The target was a redoxin domain-containing protein from Halobacteria.

Target sequence: MTLEGATAPDFTLESTAGEPVTLSETLDDGPTVVLINRGHWCSFCAEQLQTFSEVAYDLWFHDDVDVLPVVTDSLGPTTEMRDRYDLDVQLLADPDGEVAAQYSGTEETSHGLTGVGATYVIDTDGVVRYEQVADHPADRTYGNYVRYFVRNDFADPFGDT

Starting binder sequence: STAAVKERLAALLEQYKDGPDSQFLRELAPMLSELMADPDAEEIFNEIVEIVDDADNHDELKASLSAFANQ

All structures and effects described here were computed predictions, and none was measured in a laboratory.

## Mutant 1

Changing leucine 25 to alanine and leucine 28 to lysine, both in binder helix 2, caused a large predicted loss of binding. Both leucines had rested against target Phe44, with Leu25 also reaching target Ser43 and Glu47. The mutant could not be placed reliably, perhaps because a methyl group and a charged chain covered the aromatic ring poorly.

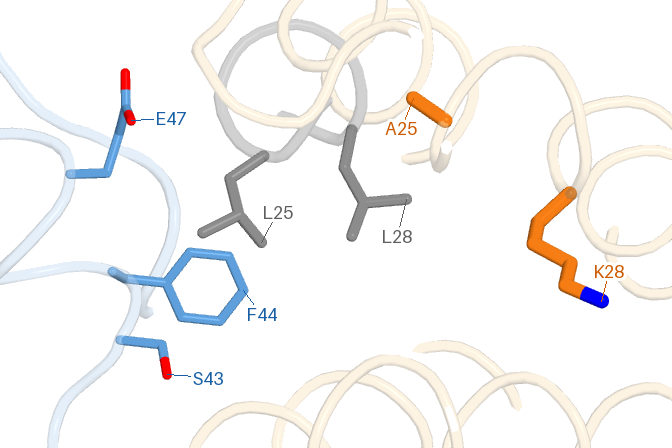
Leucine 25 to alanine and leucine 28 to lysine overlaid on the earlier pose, with old side chains gray, new ones orange, and target Ser43, Phe44 and Glu47 blue. In every panel, a dashed line is a polar contact in that particular model; the discussion ignores those that don't recur across predictions.

## Mutant 2

Leucine 25 to arginine was combined with three helix 3 substitutions: valine 49 to alanine, aspartate 53 to valine and aspartate 54 to threonine. Binding was predicted to weaken greatly, and no dependable complex emerged. Plausible causes included reduced nonpolar contact with target Phe44 and Pro137 and removal of the binder Asp53 salt bridge to target Arg38.

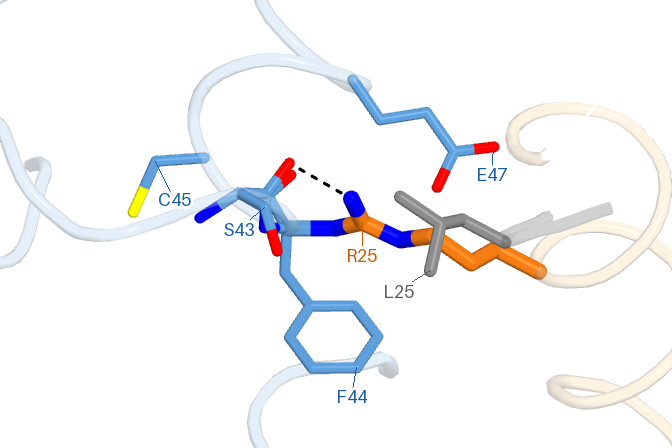
Leucine 25 to arginine, near target Ser43, Phe44 and Glu47.

## Mutant 3

Serine 33 to leucine in helix 2 and histidine 58 to asparagine in helix 4 gave a predicted gain, and both were carried forward. Binder Asn58 hydrogen-bonded to target Ser43, which the histidine had only grazed, while Leu33 gave up a hydrogen bond to target His136. Elsewhere, some packing was rearranged, and binder Ser22 and the Asp53 backbone gained hydrogen bonds to target Glu47 and His111, respectively. The benefit may have come from this broader adjustment.

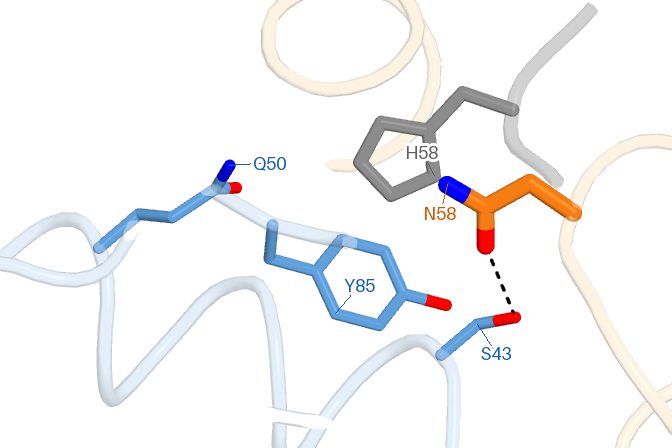
Histidine 58 to asparagine, near target Ser43, Gln50 and Tyr85.

## Mutant 4

Leucine 33 to serine, methionine 36 to tyrosine, aspartate 53 to glutamate and aspartate 56 to asparagine were together predicted to strengthen binding, making this the best design so far. In binder helix 2, Ser33 recovered its hydrogen bond to target His136, and Tyr36 covered target Asp135 as well as His136. The longer Glu53 kept the salt bridge to target Arg38 and reached Pro137, although it lay near the like-charged target Glu107. Loop residue 56 retained its hydrogen bond to target His111. No single substitution could be credited.

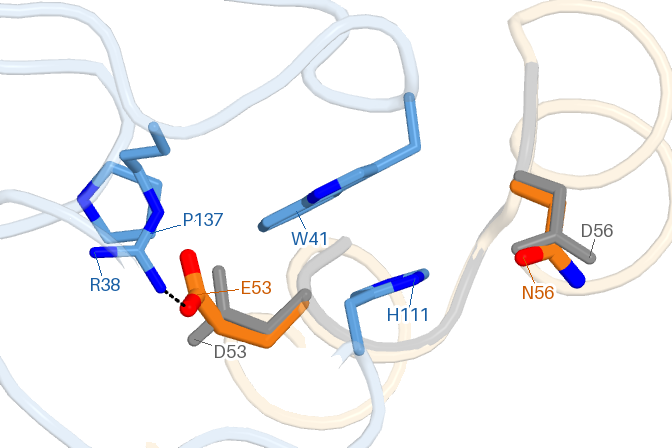
Aspartate 53 to glutamate and aspartate 56 to asparagine, with target Arg38, Trp41, His111 and Pro137.

## Mutant 5

A large predicted loss followed proline 30 to alanine in helix 2 and asparagine 57 to aspartate in the loop before helix 4. Binder Pro30 had made no stable target contact, and Asn57 had only brushed target Trp41 and Ser43. These contacts did not explain why the mutant lacked a reliable binding mode.

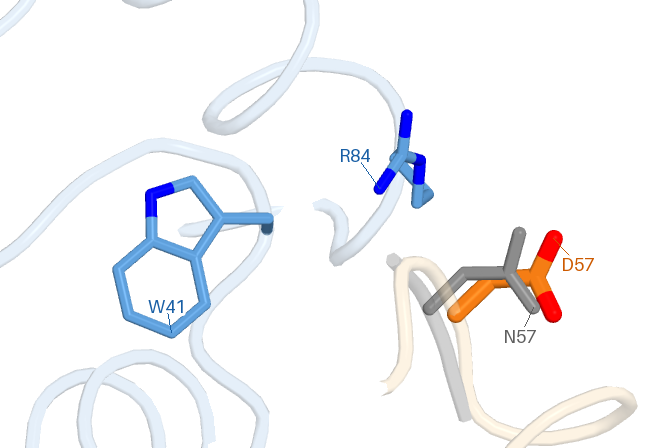
Asparagine 57 to aspartate, overlaid on the earlier pose beside target Trp41 and Arg84.

## Mutant 6

This mutant carried arginine 26 to lysine, alanine 29 to valine, phenylalanine 45 to glutamine and asparagine 57 to tryptophan. Predicted binding weakened sharply, leaving the binder's placement uncertain. Arg26 in helix 2 had paired with target Glu47 and Glu54, and Phe45 in helix 3 had lain against target His136. Lysine may have bridged two acids less well, and glutamine offered no aromatic surface.

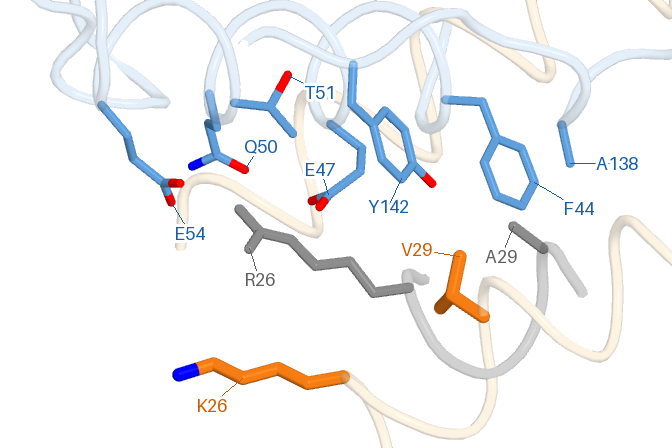
Arginine 26 to lysine and alanine 29 to valine, overlaid on the earlier pose near target Phe44, Glu47, Glu54 and Ala138.

## Mutant 7

Serine 22 to asparagine, leucine 28 to alanine, serine 33 to aspartate and alanine 55 to glycine produced a large predicted loss. The two helix 2 serines had hydrogen-bonded to target Glu47 and His136, and the backbone of loop residue 55 to target His111. No convincing complex was obtained, possibly because Ala28 left target Phe44 less covered and Asp33 brought negative charge near target Asp139.

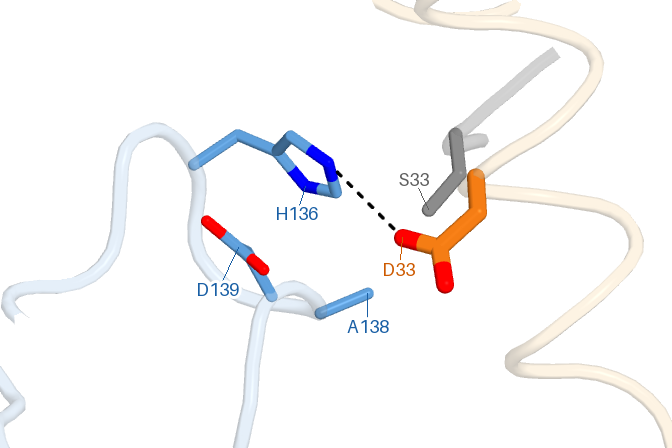
Serine 33 to aspartate, near target His136, Ala138 and Asp139.

## Mutant 8

Alanine 41 to leucine, glutamate 53 to aspartate, asparagine 57 to aspartate and asparagine 58 to valine left predicted binding essentially unchanged and were not retained. Binder Asp53 still paired with target Arg38, Asp57 gained a salt bridge to target Arg84, and Val58 hydrogen-bonded to target Ser43 through a backbone contact. Loop residue 41 remained without a stable partner. The tolerance of Asp57 here suggested, without proving, that losing Pro30 had harmed mutant 5.

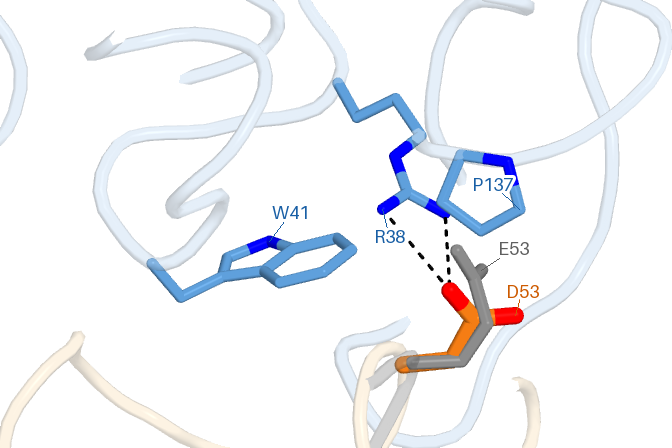
Glutamate 53 to aspartate, near target Arg38, Trp41 and Pro137.

## Mutant 9

In helix 2, leucine 25 to phenylalanine and leucine 32 to glutamate were predicted to weaken binding severely. Both leucines had contacted target Phe44, and Leu32 also met target Ala138. The mutant had no well-defined position on the target. A rigid ring may have fitted poorly, and burying a carboxylate against nonpolar residues is generally costly.

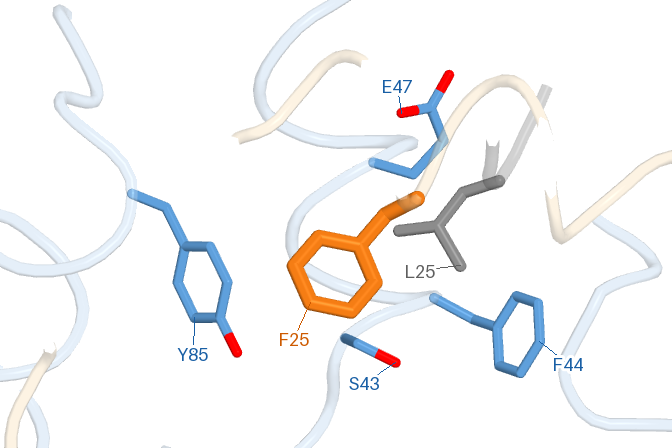
Leucine 25 to phenylalanine, near target Ser43, Phe44, Glu47 and Tyr85.

## Mutant 10

Leucine 25 to lysine, arginine 26 to lysine, leucine 28 to glycine and aspartate 54 to proline led to a large predicted loss, with no trustworthy arrangement of the chains. The substitutions removed two leucines from target Phe44 and replaced the aspartate that had hydrogen-bonded to target Ser110. Glycine and proline may also have destabilized binder helices 2 and 3.

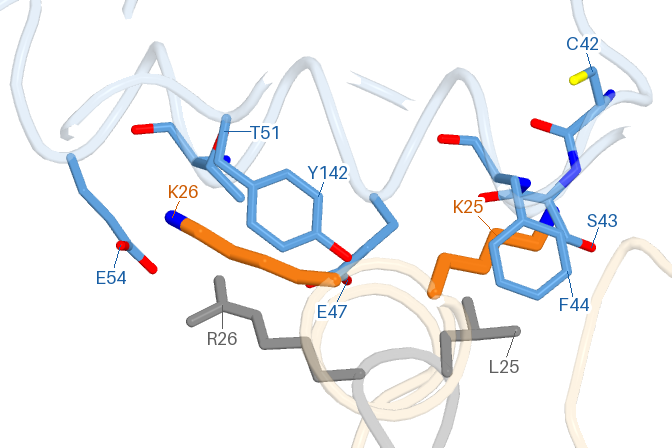
Leucine 25 to lysine and arginine 26 to lysine, overlaid on the earlier pose near target Phe44, Glu47 and Glu54.

## Mutant 11

With valine 52 to alanine, glutamate 53 to aspartate, asparagine 58 to valine and alanine 67 to valine, predicted binding weakened greatly. Val52 in helix 3 had sat against target Phe44 and Pro137, whereas alanine scarcely reached Phe44. The binder shifted, and its Ser33 lost the hydrogen bond to target His136. Because Asp53 and Val58 had been tolerated in mutant 8 and position 67 made no lasting contact, the smaller side chain at 52 was the likeliest cause.

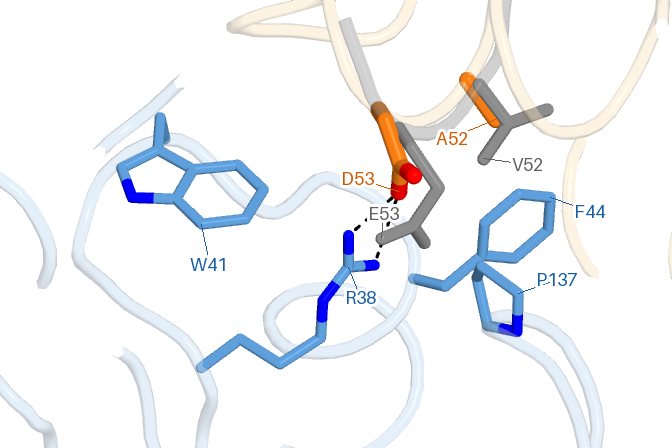
Glutamate 53 to aspartate and valine 52 to alanine, with target Arg38, Phe44 and Pro137.

## Mutant 12

Arginine 26 to histidine and serine 33 to tyrosine, both in helix 2, resulted in a predicted loss. His26 only skimmed target Glu47 and Tyr142, forfeiting the salt bridges to Glu47 and Glu54. Tyr33 spread over target His136, Ala138 and Asp139, hydrogen-bonding to Asp139 and the Ala138 backbone. These added contacts apparently did not make up for the missing charge pairs.

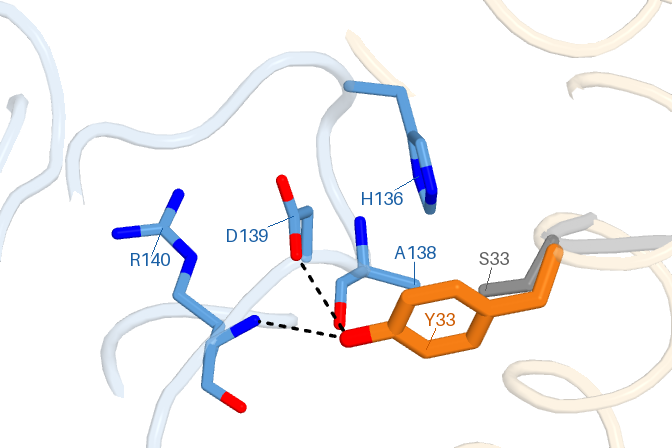
Serine 33 to tyrosine, near target His136, Ala138 and Asp139.

## Mutant 13

Pairing leucine 25 to valine with leucine 61 to glutamine brought a large predicted loss and no reliable complex. Valine is shorter than leucine and less suited to helices, so it may have failed to span target Ser43, Phe44 and Glu47. Leu61 in helix 4 had hardly touched target Ser43, but might have supported the binder's fold.

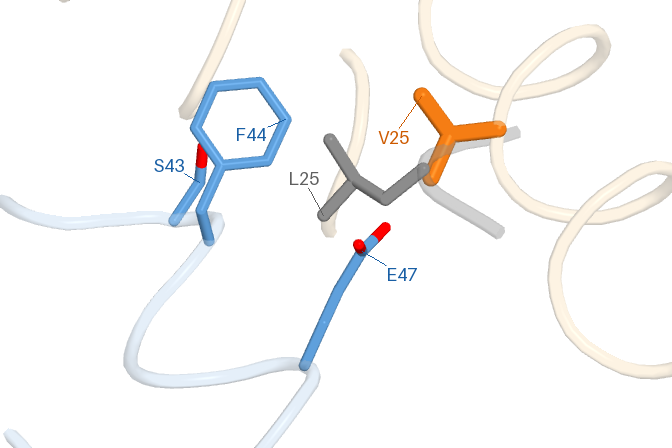
Leucine 25 to valine, near target Ser43, Phe44 and Glu47.

## Mutant 14

Serine 22 to lysine and leucine 25 to tyrosine in helix 2 were predicted to weaken binding greatly. Lys22 exchanged a hydrogen bond to target Glu47 for a salt bridge to Glu54. Tyr25 kept the leucine's three partners and added a hydrogen bond to target Ser43, while binder Arg26 stopped packing against target Glu47. These modest changes did not account for so large a loss.

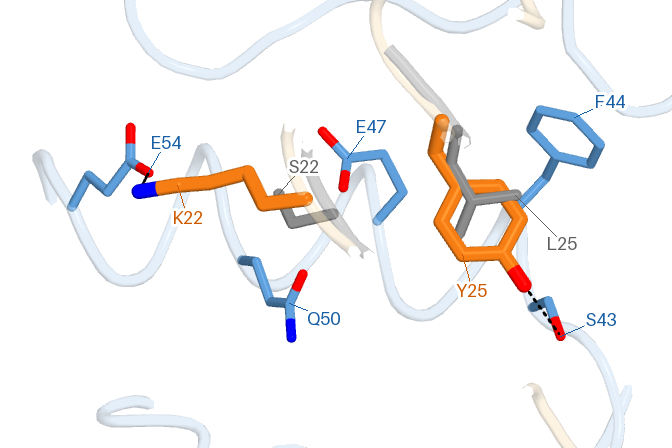
Leucine 25 to tyrosine and serine 22 to lysine, with target Ser43, Phe44, Glu47 and Glu54.

## Mutant 15

In the binder, glutamate 47 to glutamine in helix 3 and asparagine 58 to histidine in helix 4 yielded a predicted gain, and this became the best design so far. His58 kept the hydrogen bond to target Ser43 and added packing against Ser43 and Tyr85, both of which it had only grazed in the starting design. A polar ring plausibly suited this pair of neighbors. Binder position 47 had no stable target contact before or after, but removing its charge may also have helped against an acidic target.

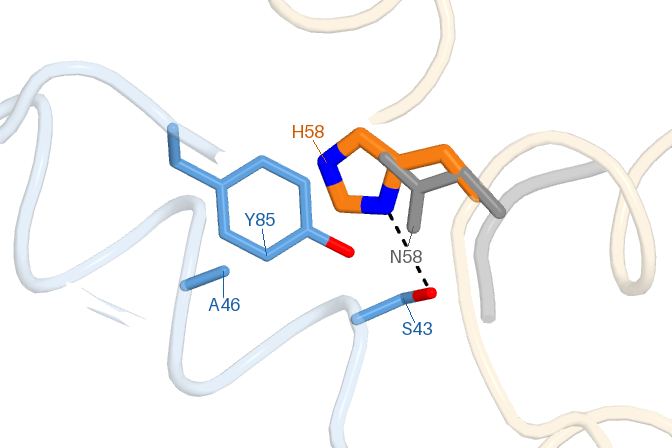
Asparagine 58 to histidine, near target Ser43, Ala46 and Tyr85.

## Mutant 16

Leucine 28 to tyrosine in helix 2 and leucine 61 to asparagine in helix 4 caused a large predicted loss, and the binder could not be positioned with confidence. Tyrosine may have been too bulky for the leucine's place against target Phe44. As in mutant 13, the polar residue at 61 was another possible cause.

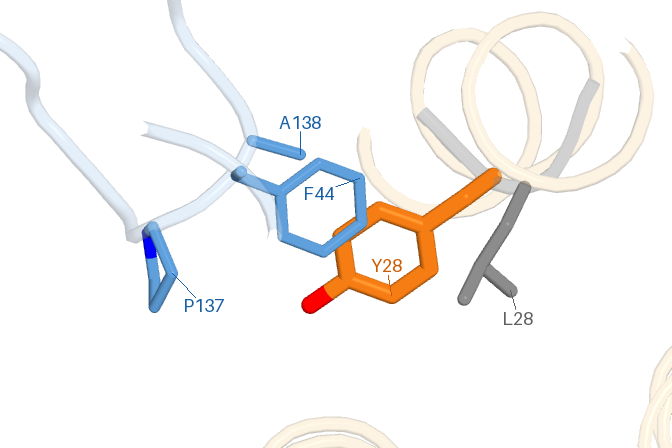
Leucine 28 to tyrosine, overlaid on the earlier pose near target Phe44, Pro137 and Ala138.

## Mutant 17

Arginine 26 to valine, alanine 55 to isoleucine, asparagine 57 to leucine and leucine 61 to valine together weakened predicted binding severely. No dependable complex was found. Valine could not replace the Arg26 salt bridges to target Glu47 and Glu54. The other three positions, in the loop and helix 4, had touched the target only lightly, so any effect there may have involved crowding or folding.

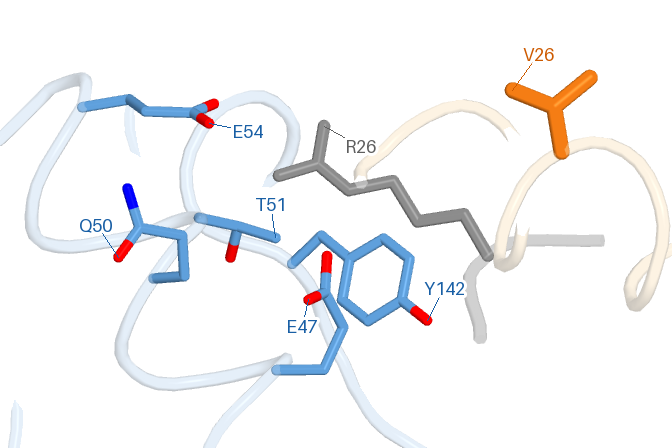
Arginine 26 to valine, overlaid on the earlier pose near target Glu47, Glu54 and Tyr142.

## Mutant 18

The substitutions were serine 22 to valine, arginine 26 to tyrosine and tyrosine 36 to valine in helix 2, plus asparagine 56 to tyrosine in the loop. The predicted loss was large and the binding mode unresolved. Target Glu47 was deprived of both a hydroxyl and a positively charged partner, and Val36 probably covered less of target Asp135 and His136.

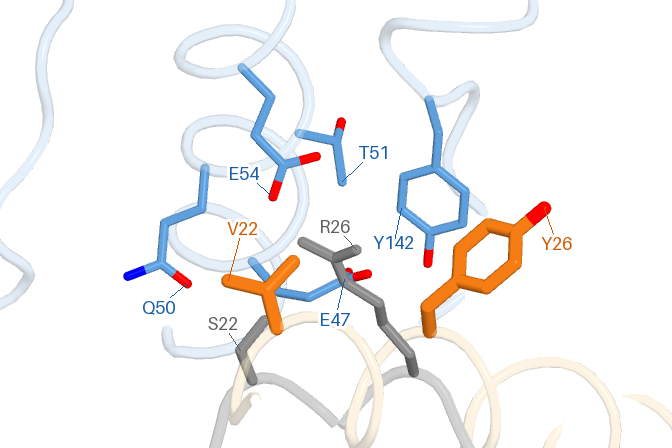
Arginine 26 to tyrosine and serine 22 to valine, with target Glu47, Glu54 and Tyr142.

## Mutant 19

Serine 33 to tyrosine, tyrosine 36 to arginine, glutamate 53 to phenylalanine and asparagine 57 to tyrosine gave a large predicted loss, without a reliable placement. Phe53 in helix 3 could not form the salt bridge to target Arg38, and Arg36 replaced the ring that had covered target Asp135 and His136. Either change, or the bulk of three new aromatic residues, could have been responsible.

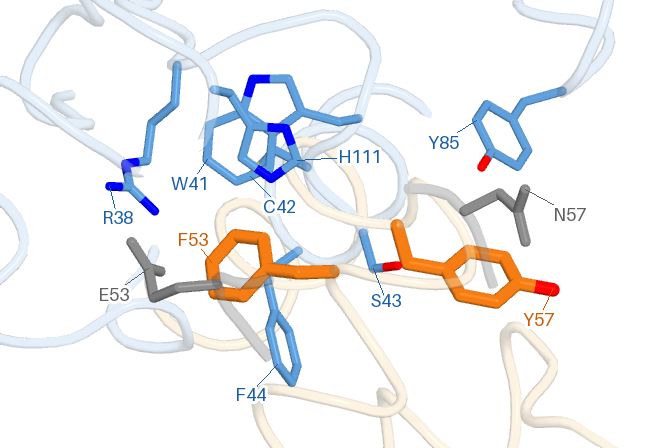
Glutamate 53 to phenylalanine and asparagine 57 to tyrosine, overlaid on the earlier pose near target Arg38, Trp41, Tyr85 and His111.

## Final design and predicted preferences

Mutant 15 was the best design overall, with a large predicted gain over the start. Its net substitutions were methionine 36 to tyrosine, glutamate 47 to glutamine, aspartate 53 to glutamate and aspartate 56 to asparagine.

Final binder sequence: STAAVKERLAALLEQYKDGPDSQFLRELAPMLSELYADPDAEEIFNQIVEIVEDANNHDELKASLSAFANQ

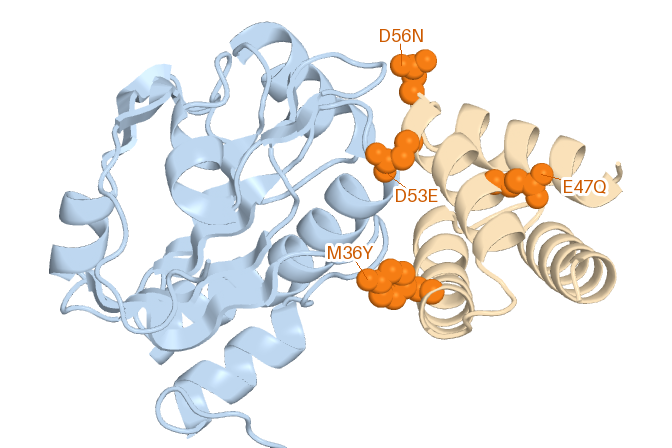
The final complex, with the target pale blue, the binder pale orange and side chains that differ from the start shown as orange spheres.

The predictions favored an aliphatic cluster around target Phe44, formed by binder Leu25, Leu28, Leu32 and Val52, with Val49 and Val52 against target Pro137. Beside it, the best design met target His136 with aromatic residues at 36 and 45 and a hydrogen-bonding serine at 33.

Around this core, the favored polar contacts were binder Arg26 with target Glu47 and Glu54, Ser22 with target Glu47, either acid at 53 with target Arg38, and Asp54 with target Ser110. Histidine at 58 supplied both hydrogen bonding and packing beside target Ser43 and Tyr85.

The predictions disfavored mutants that shrank, enlarged or charged the cluster around target Phe44, replaced binder Arg26, or removed the acid at 53. They also suggested caution at binder Pro30 and Leu61, despite little target contact. Because every mutant carried several substitutions, these preferences for individual positions remained inferences.